The target was an (S)-ureidoglycine aminohydrolase cupin domain-containing protein from Bacillales.

Target sequence: MIIMFFAKKLTAEEAQQLGVDTWEPWVGEPNKGTWHVEEQEVFYVTDGEVFITVNGEKYHITKDWIVSLAKDLVCEWDCPEFLKKNYKMNHEINLK

Starting minibinder: QPPVEVEELPDGGYIVRYSPEERRRPLAEFERAARENPEGYITDSAYHRYMQQRQAARRRRRRRRQ

Predicted starting complex, target first:
């Protein structure tokens, strides 16, 4: 079994320990569609929200959530208003 | 063995695991569907990556301007 997707809300301490404030900022506009994840991405949400559907299950991702999407995951992406995230490509994190 | 395993974490998070075969299956279906109906499956992956690269480039220009 291979981890394809994980998501959880971080505490401030966890976010600081991971250094999410040093990652690349990104602002997303409203958009919805199928996303083929071509390279692993991890992102942390600083504001806004997005819904990500993986294997038919919808996950509601909001402020303080971290998400990792593995290479070659196919999911649905639905950003209804805006998303502010800090991201890194090809960056493994350890979930405890 | 189930093709997909979902684990709910004690702190309210989620881990989704695929078998190697299940990792390949949705990708093959996506590629076929995109070829057959490009307007319905053109590829937010290209748009998503393009937008990330564009914003990063704009930030680099602003830093050089002082």
């Amino acid at each position: 079994m291979i981890i394809m997707f994980f998501a959880k809300k971080l505490t401030a301490e966890e976010a600081q320990q991971l250094g999410v404030d040093t990652w690349e900022p990104w602002v997303g506009e409203p958009n919805k569609g199928t996303w083929h994840v071509e390279e692993q991405e991890v992102f942390y949400v600083t504001d806004g929200e997005v819904f990500i559907t993986v294997n038919g299950e919808k996950y509601h991702i909001t402020k303080d959530w971290i998400v990792s999407l593995a290479k070659d995951l196919v999911c649905e992406w639905d950003c209804p208003e805006f998303l502010k995230k800090n991201y890194k490509m090809n960056h493994e994190i350890n979930l405890k | 063995q189930p093709p997909v395993e979902v684990e709910e974490l004690p702190d309210g998070g989620y881990i989704v695991r695929y078998s190697p075969e299940e990792r390949r299956r949705p990708l093959a279906e996506f590629e076929r569907a995109a070829r057959e109906n490009p307007e319905g499956y053109i590829t937010d992956s290209a748009y998503h990556r393009y937008m990330q690269q564009r914003q990063a480039a704009r930030r680099r220009r602003r830093r050089r301007r002082q």

All structures and outcomes here were predicted by computer, and none was measured in an experiment.

The first design made two swaps in the binder's second helix, D44Q and H48Y. D44 had only grazed the target's T34 and W35, while H48 lay against target W26, W35 and W77 and hydrogen-bonded to K85. As a result of the swaps, predicted affinity increased, and this became the working design. Q44 reached target W35, V37 and M89, with hydrogen bonds to E41 and the backbone of H36, E38 and E39. Y48 settled among target W26, Y87 and M89 and bonded to E41 and K85. The longer side chains probably reached polar partners the originals had missed, though neither swap was tested alone.

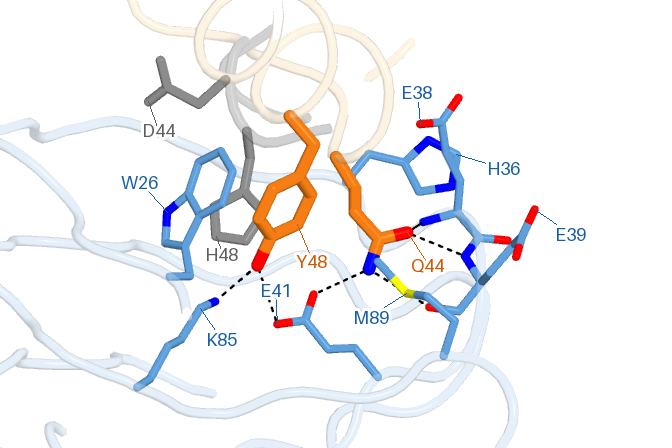
H48Y and D44Q, with old side chains in gray, new ones in orange and target residues, including W26, E38, E41 and K85, in blue. In every panel, a dashed line is a polar contact in that particular model; the text goes by what most predictions agree on, which may be fewer bonds.

Next came E22K in the first helix and Y47R in the second. E22 had brushed target N55, and Y47 rested on target W26. The pair was expected to lower affinity, so it was dropped. K22 hydrogen-bonded to N55, and R47 touched target W26 and W77 and bonded to N31. Those gains don't explain the decline, although a charge may be poorly suited to such aromatic surroundings.

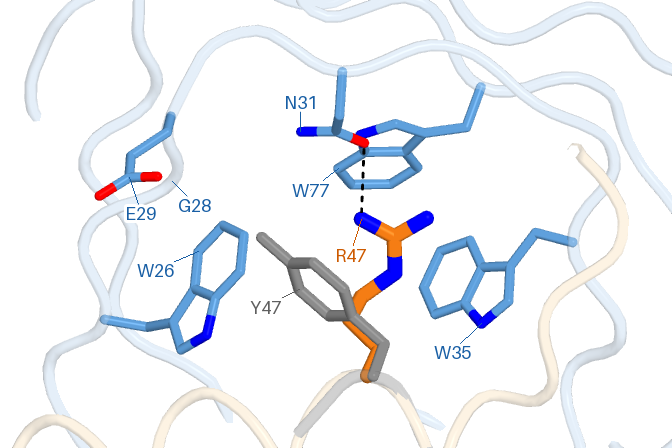
Y47R beside target W26, N31, W35 and W77.

Another design combined Y14W in the second strand, I42F in the third and M51F in the second helix. On the target, Y14 had touched Y59 and W65, I42 lay on W35, and M51 met W26 and E29. With these swaps, the modelled binder held the target more firmly, and all three joined the working design. W14 lost W65, F51 kept the same partners, and F42 spread across target G33, T34, W35 and W77. That broader aromatic contact was a plausible contributor.

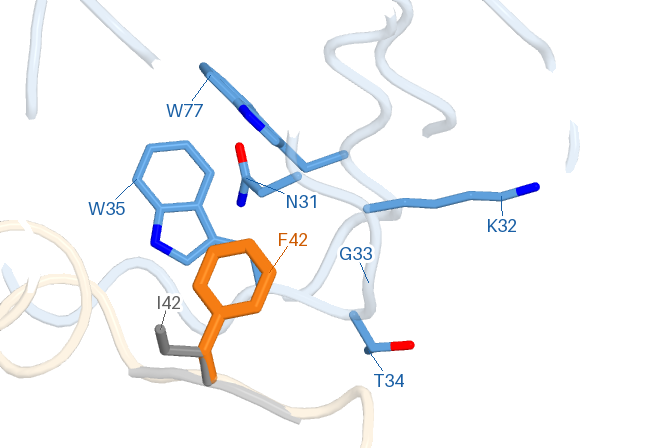
I42F with target G33, T34, W35 and W77.

V4D, F42I and R58V were then evaluated together. V4, in the first strand, had touched target N55, F42 covered the patch around target W35, and R58, in the second helix, formed a salt bridge with target E29. The result was predicted to be a far looser binder than the working design. D4 hydrogen-bonded to N55, but V58 lost the salt bridge, and I42 kept only its backbone bonds and W35. This fit a preference for phenylalanine at 42, without isolating it.

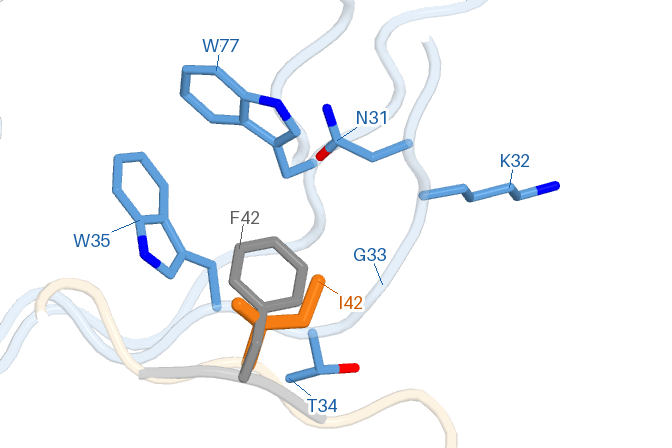
F42I with target G33, T34, W35 and W77.

Y18M and A57G followed. Y18, in the second strand, had nestled against target M4, V54, N55 and L73, whereas A57, in the second helix, had no lasting contact. Versus the working design, this one was computed to bind worse. M18 kept its backbone bond to target I2, but its side chain met only M4. Losing the broad ring may have hurt, and glycine may also have loosened the helix.

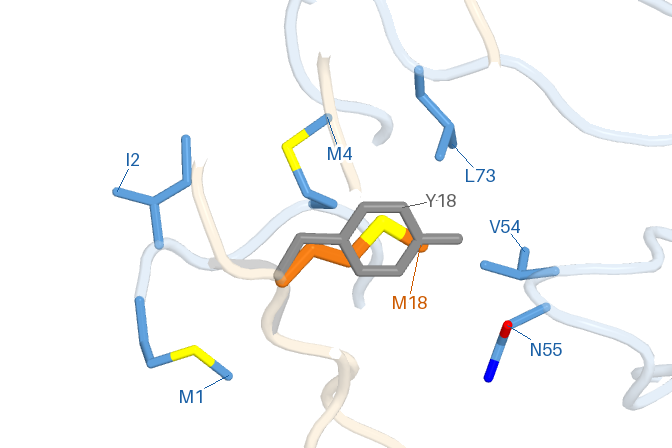
Y18M near target M4, V54, N55 and L73.

The next design paired Y41T with Y48W. The binder's Y41, in the third strand, had leaned on target T34, and Y48 bonded to target E41 and K85. Adding these swaps was predicted to make binding much weaker. T41 scarcely reached T34, and W48 retained only target W26. Tryptophan is bulkier and lacks tyrosine's hydroxyl, so it probably could not make the same polar connections.

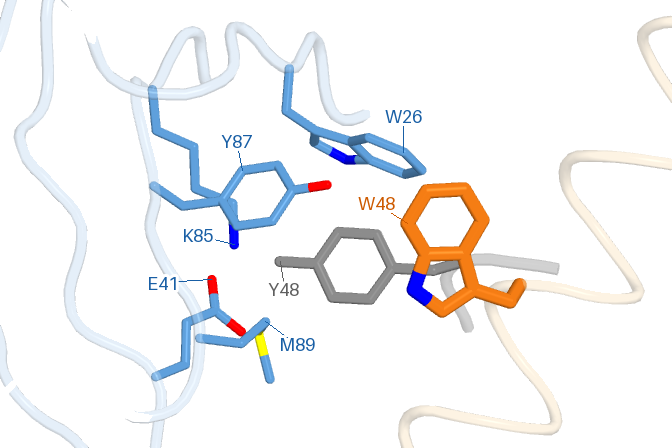
Y48W with target W26, E41, K85, Y87 and M89.

Q1I, L27V and Y41F came next. Q1, at the binder's tip, had skimmed target M1. L27, in the first helix, touched target H36, D72 and V74, and Y41 sat on target T34. After these swaps, predicted affinity roughly held, and the working design stayed unchanged. I1 gained firmer contact with M1, V27 lost V74, and F41 kept T34, suggesting that the hydroxyl at 41 was dispensable.

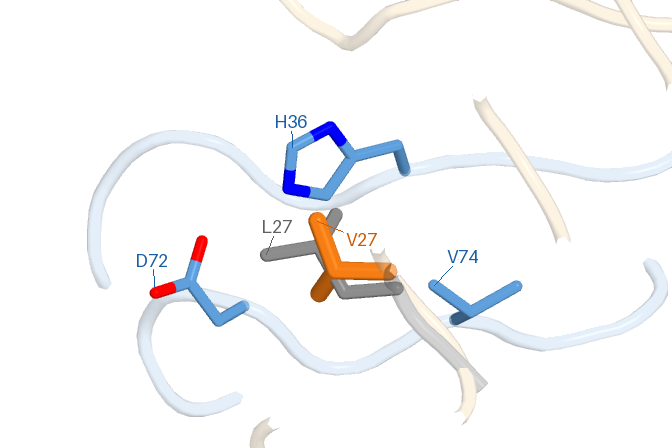
L27V beside target H36, D72 and V74.

Another design carried G13I, E22V and F51Q. G13, in the second strand, had lightly touched target A7 and K8, E22 grazed target N55, and F51 lay against target W26 and E29. The combination was expected to lower affinity sharply. I13 met K8, V22 had no stable partner, and Q51 kept W26 while bonding to the backbone of target V27. Removing a ring beside W26, or stiffening a glycine position, could have outweighed the new contacts.

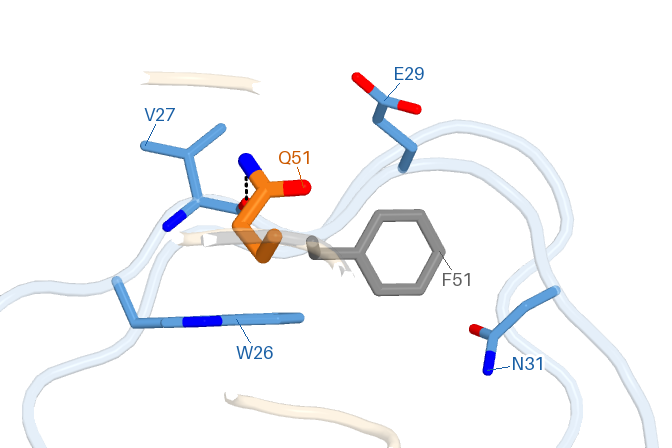
F51Q near target W26, V27 and E29.

Y48F and R58L both changed the second helix, where Y48 had bonded to target E41 and K85 and R58 paired with target E29. With these swaps, the binder was predicted to hold the target less firmly. Neither new residue kept a consistent contact. Phenylalanine lacks only the hydroxyl, which suggests that this group held the tyrosine ring in place, although the lost salt bridge may also have counted.

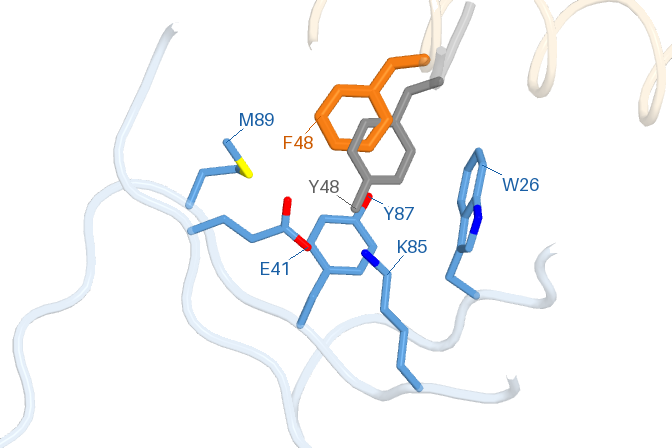
Y48F with target W26, E41, K85, Y87 and M89.

Y18M was then evaluated with G40E. Y18 had covered target M4, V54, N55 and L73, and G40, in the loop before the third strand, made a backbone bond to target T34. The model gave a far looser binder than the working design. M18 again kept only M4 of those partners, while E40 preserved the backbone bond. The drop exceeded that of the earlier Y18M design, hinting that the loop benefited from glycine's flexibility.

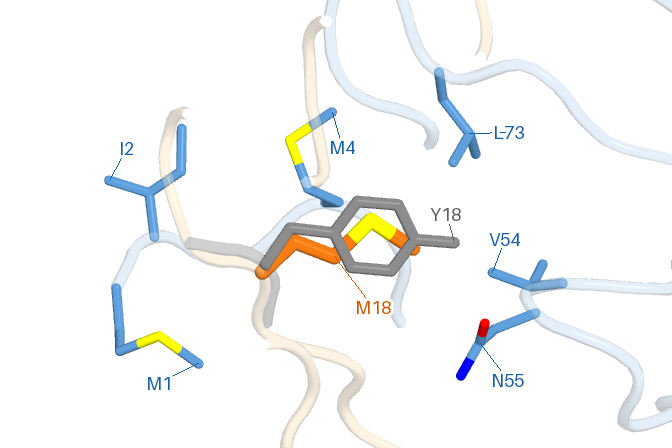
Y18M with target I2, M4, V54, N55 and L73.

P2F and Q44L followed. P2, near the binder's tip, had just reached target M1, while Q44 sat in a hydrogen-bond network with target H36, E38, E39 and E41. Versus the working design, predicted binding was far worse. F2 remained marginal, and L44 kept only target W35 and the backbone bond to H36. Leucine is close to glutamine in size but has no amide, so it probably could not satisfy this polar site.

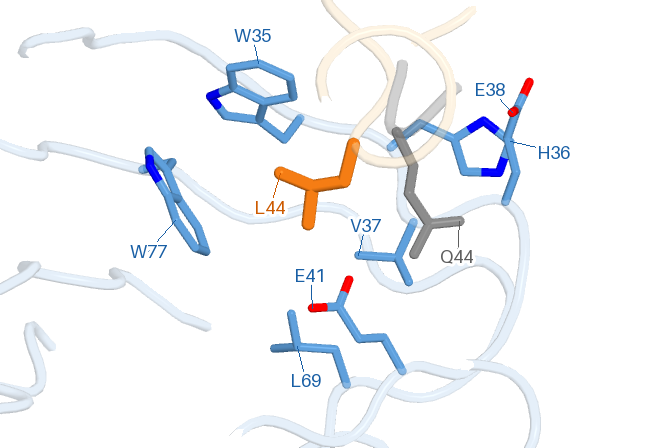
Q44L among target W35, H36, V37, E38 and E41.

The next design joined R17H to E22K. R17, in the second strand, had stretched along target M1, I2 and I3, and E22 brushed target N55. Adding the pair was expected to make binding much weaker. K22 again bonded to N55, but H17 reached only M1, and the binder's Y18 lost target V54 and N55. Arginine's length may have mattered, though E22K, present in both this and an earlier weaker design, could share the blame.

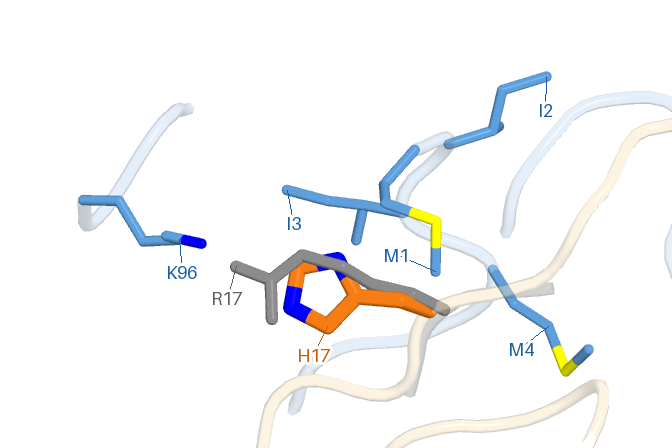
R17H alongside target M1, I2, I3 and M4.

V4A and Y48A came next. V4 had touched target N55, and Y48 filled the site lined by target W26, E41, Y87 and M89. As a result of these swaps, computed affinity decreased. A4 made only glancing contacts, A48 had no steady partner, and the binder's Q44 lost target W35 and its backbone bond to H36. The tyrosine seemed to support its neighbours' contacts as well as its own.

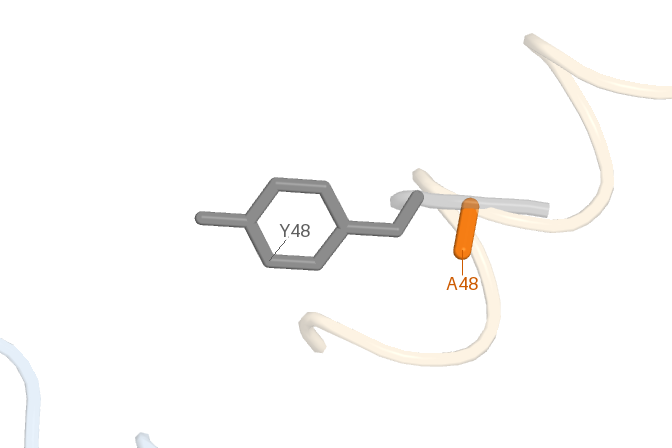
Y48A, with the old binder laid onto the new pose and no target residue close enough to draw.

Another design combined F42M and Y48W. F42 had spanned target G33, T34, W35 and W77, and Y48 bonded to target E41 and K85. These swaps were expected to lower affinity greatly. M42 kept its backbone bonds, but its side chain met only W35, and W48 touched target W26 and Y87 without the hydrogen bonds. Both sites apparently needed more than hydrophobic bulk.

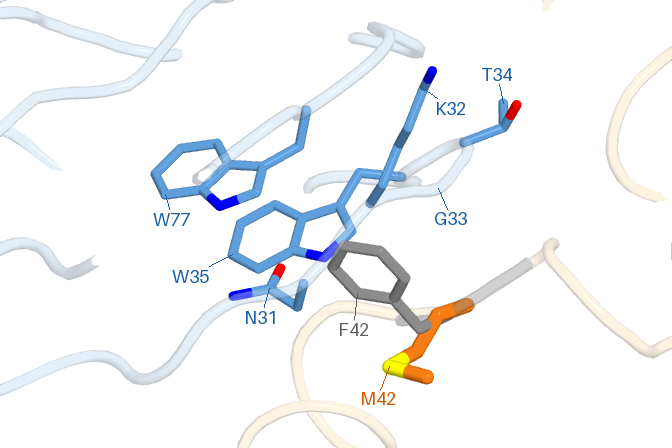
F42M with target G33, T34, W35 and W77.

F42Y was then paired with Y48W, replacing the same rings beside target W35 and K85. With these swaps, the modelled binder held the target less firmly. Y42 retained target G33 and W35 but lost W77, and W48 kept only target W26. The decline was milder than with F42M on the same background, suggesting that a ring suited position 42 better than a flexible chain.

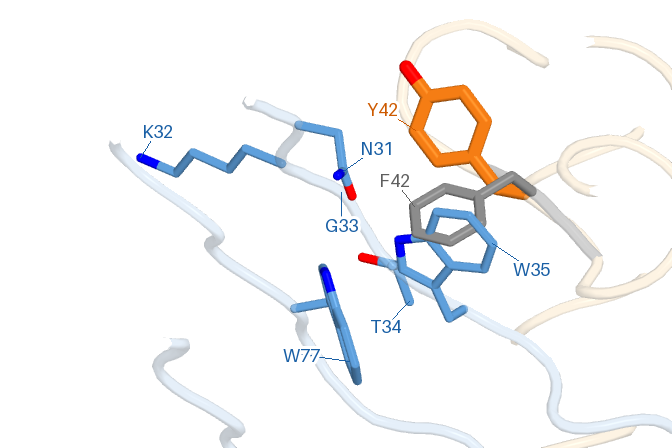
F42Y with target G33, T34, W35 and W77.

R23K and P26L were evaluated in the first helix. R23 had touched target M4, bonded to the backbone of K71 and formed a salt bridge with D72, while P26 rested on target V74. The result was predicted to be a tighter binder than the working design, and both swaps were kept. K23 retained only M4, and L26 hardly reached V74. The binder's Q1, P20 and Y47 gained contacts with target M1, I2 and N31 respectively, while Y18 lost target V54, N55 and L73. The binder may have shifted, but these contacts don't clearly explain the gain.

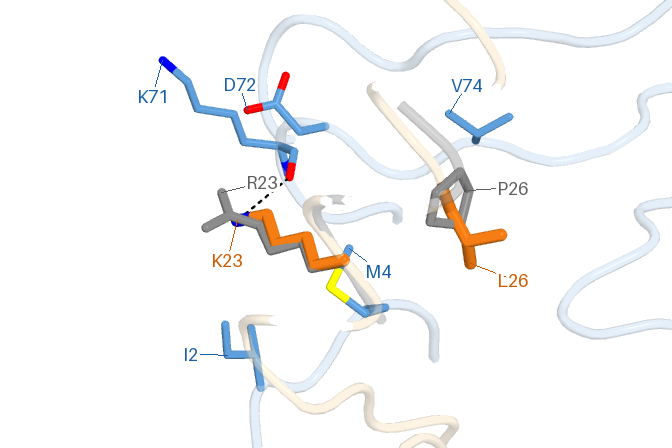
R23K and P26L near target I2, M4, K71, D72 and V74.

That design was the best overall, predicted to bind far better than the start. It carried Y14W, R23K, P26L, I42F, D44Q, H48Y and M51F.

Final sequence: QPPVEVEELPDGGWIVRYSPEEKRRLLAEFERAARENPEGYFTQSAYYRYFQQRQAARRRRRRRRQ

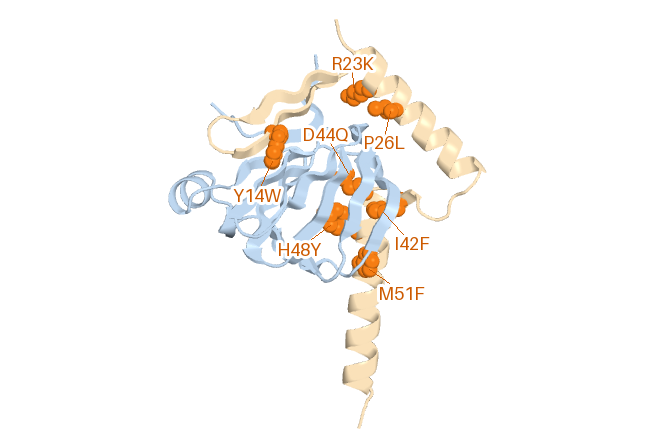
The final complex, with the target in pale blue, the binder in pale orange and side chains that differ from the start as orange spheres.

For this target, the predictions favored a binder that pairs backbone to backbone in two places: positions 14, 16 and 18 along target I2 to A7, and positions 40, 42 and 44 along target T34 to H36. The clearest side-chain preferences were phenylalanine at 42 against target W35 and W77, glutamine at 44 for hydrogen bonds around target E38 to E41, and tyrosine at 48, with its ring against target W26 and its hydroxyl available to E41 and K85.

Because swaps always came in groups, the other preferences are more tentative. The stronger predicted binders kept a long arginine at 17, tyrosines at 18 and 47, glycines at 13 and 40, phenylalanine at 51, and an arginine at 58 opposite target E29. Positions 1, 27 and 41 tolerated the hydrophobic replacements tried together. The predictions argued against replacing the polar groups at 44 and 48 with hydrophobic bulk, and against trading a well-seated aromatic ring for an extra hydrogen bond.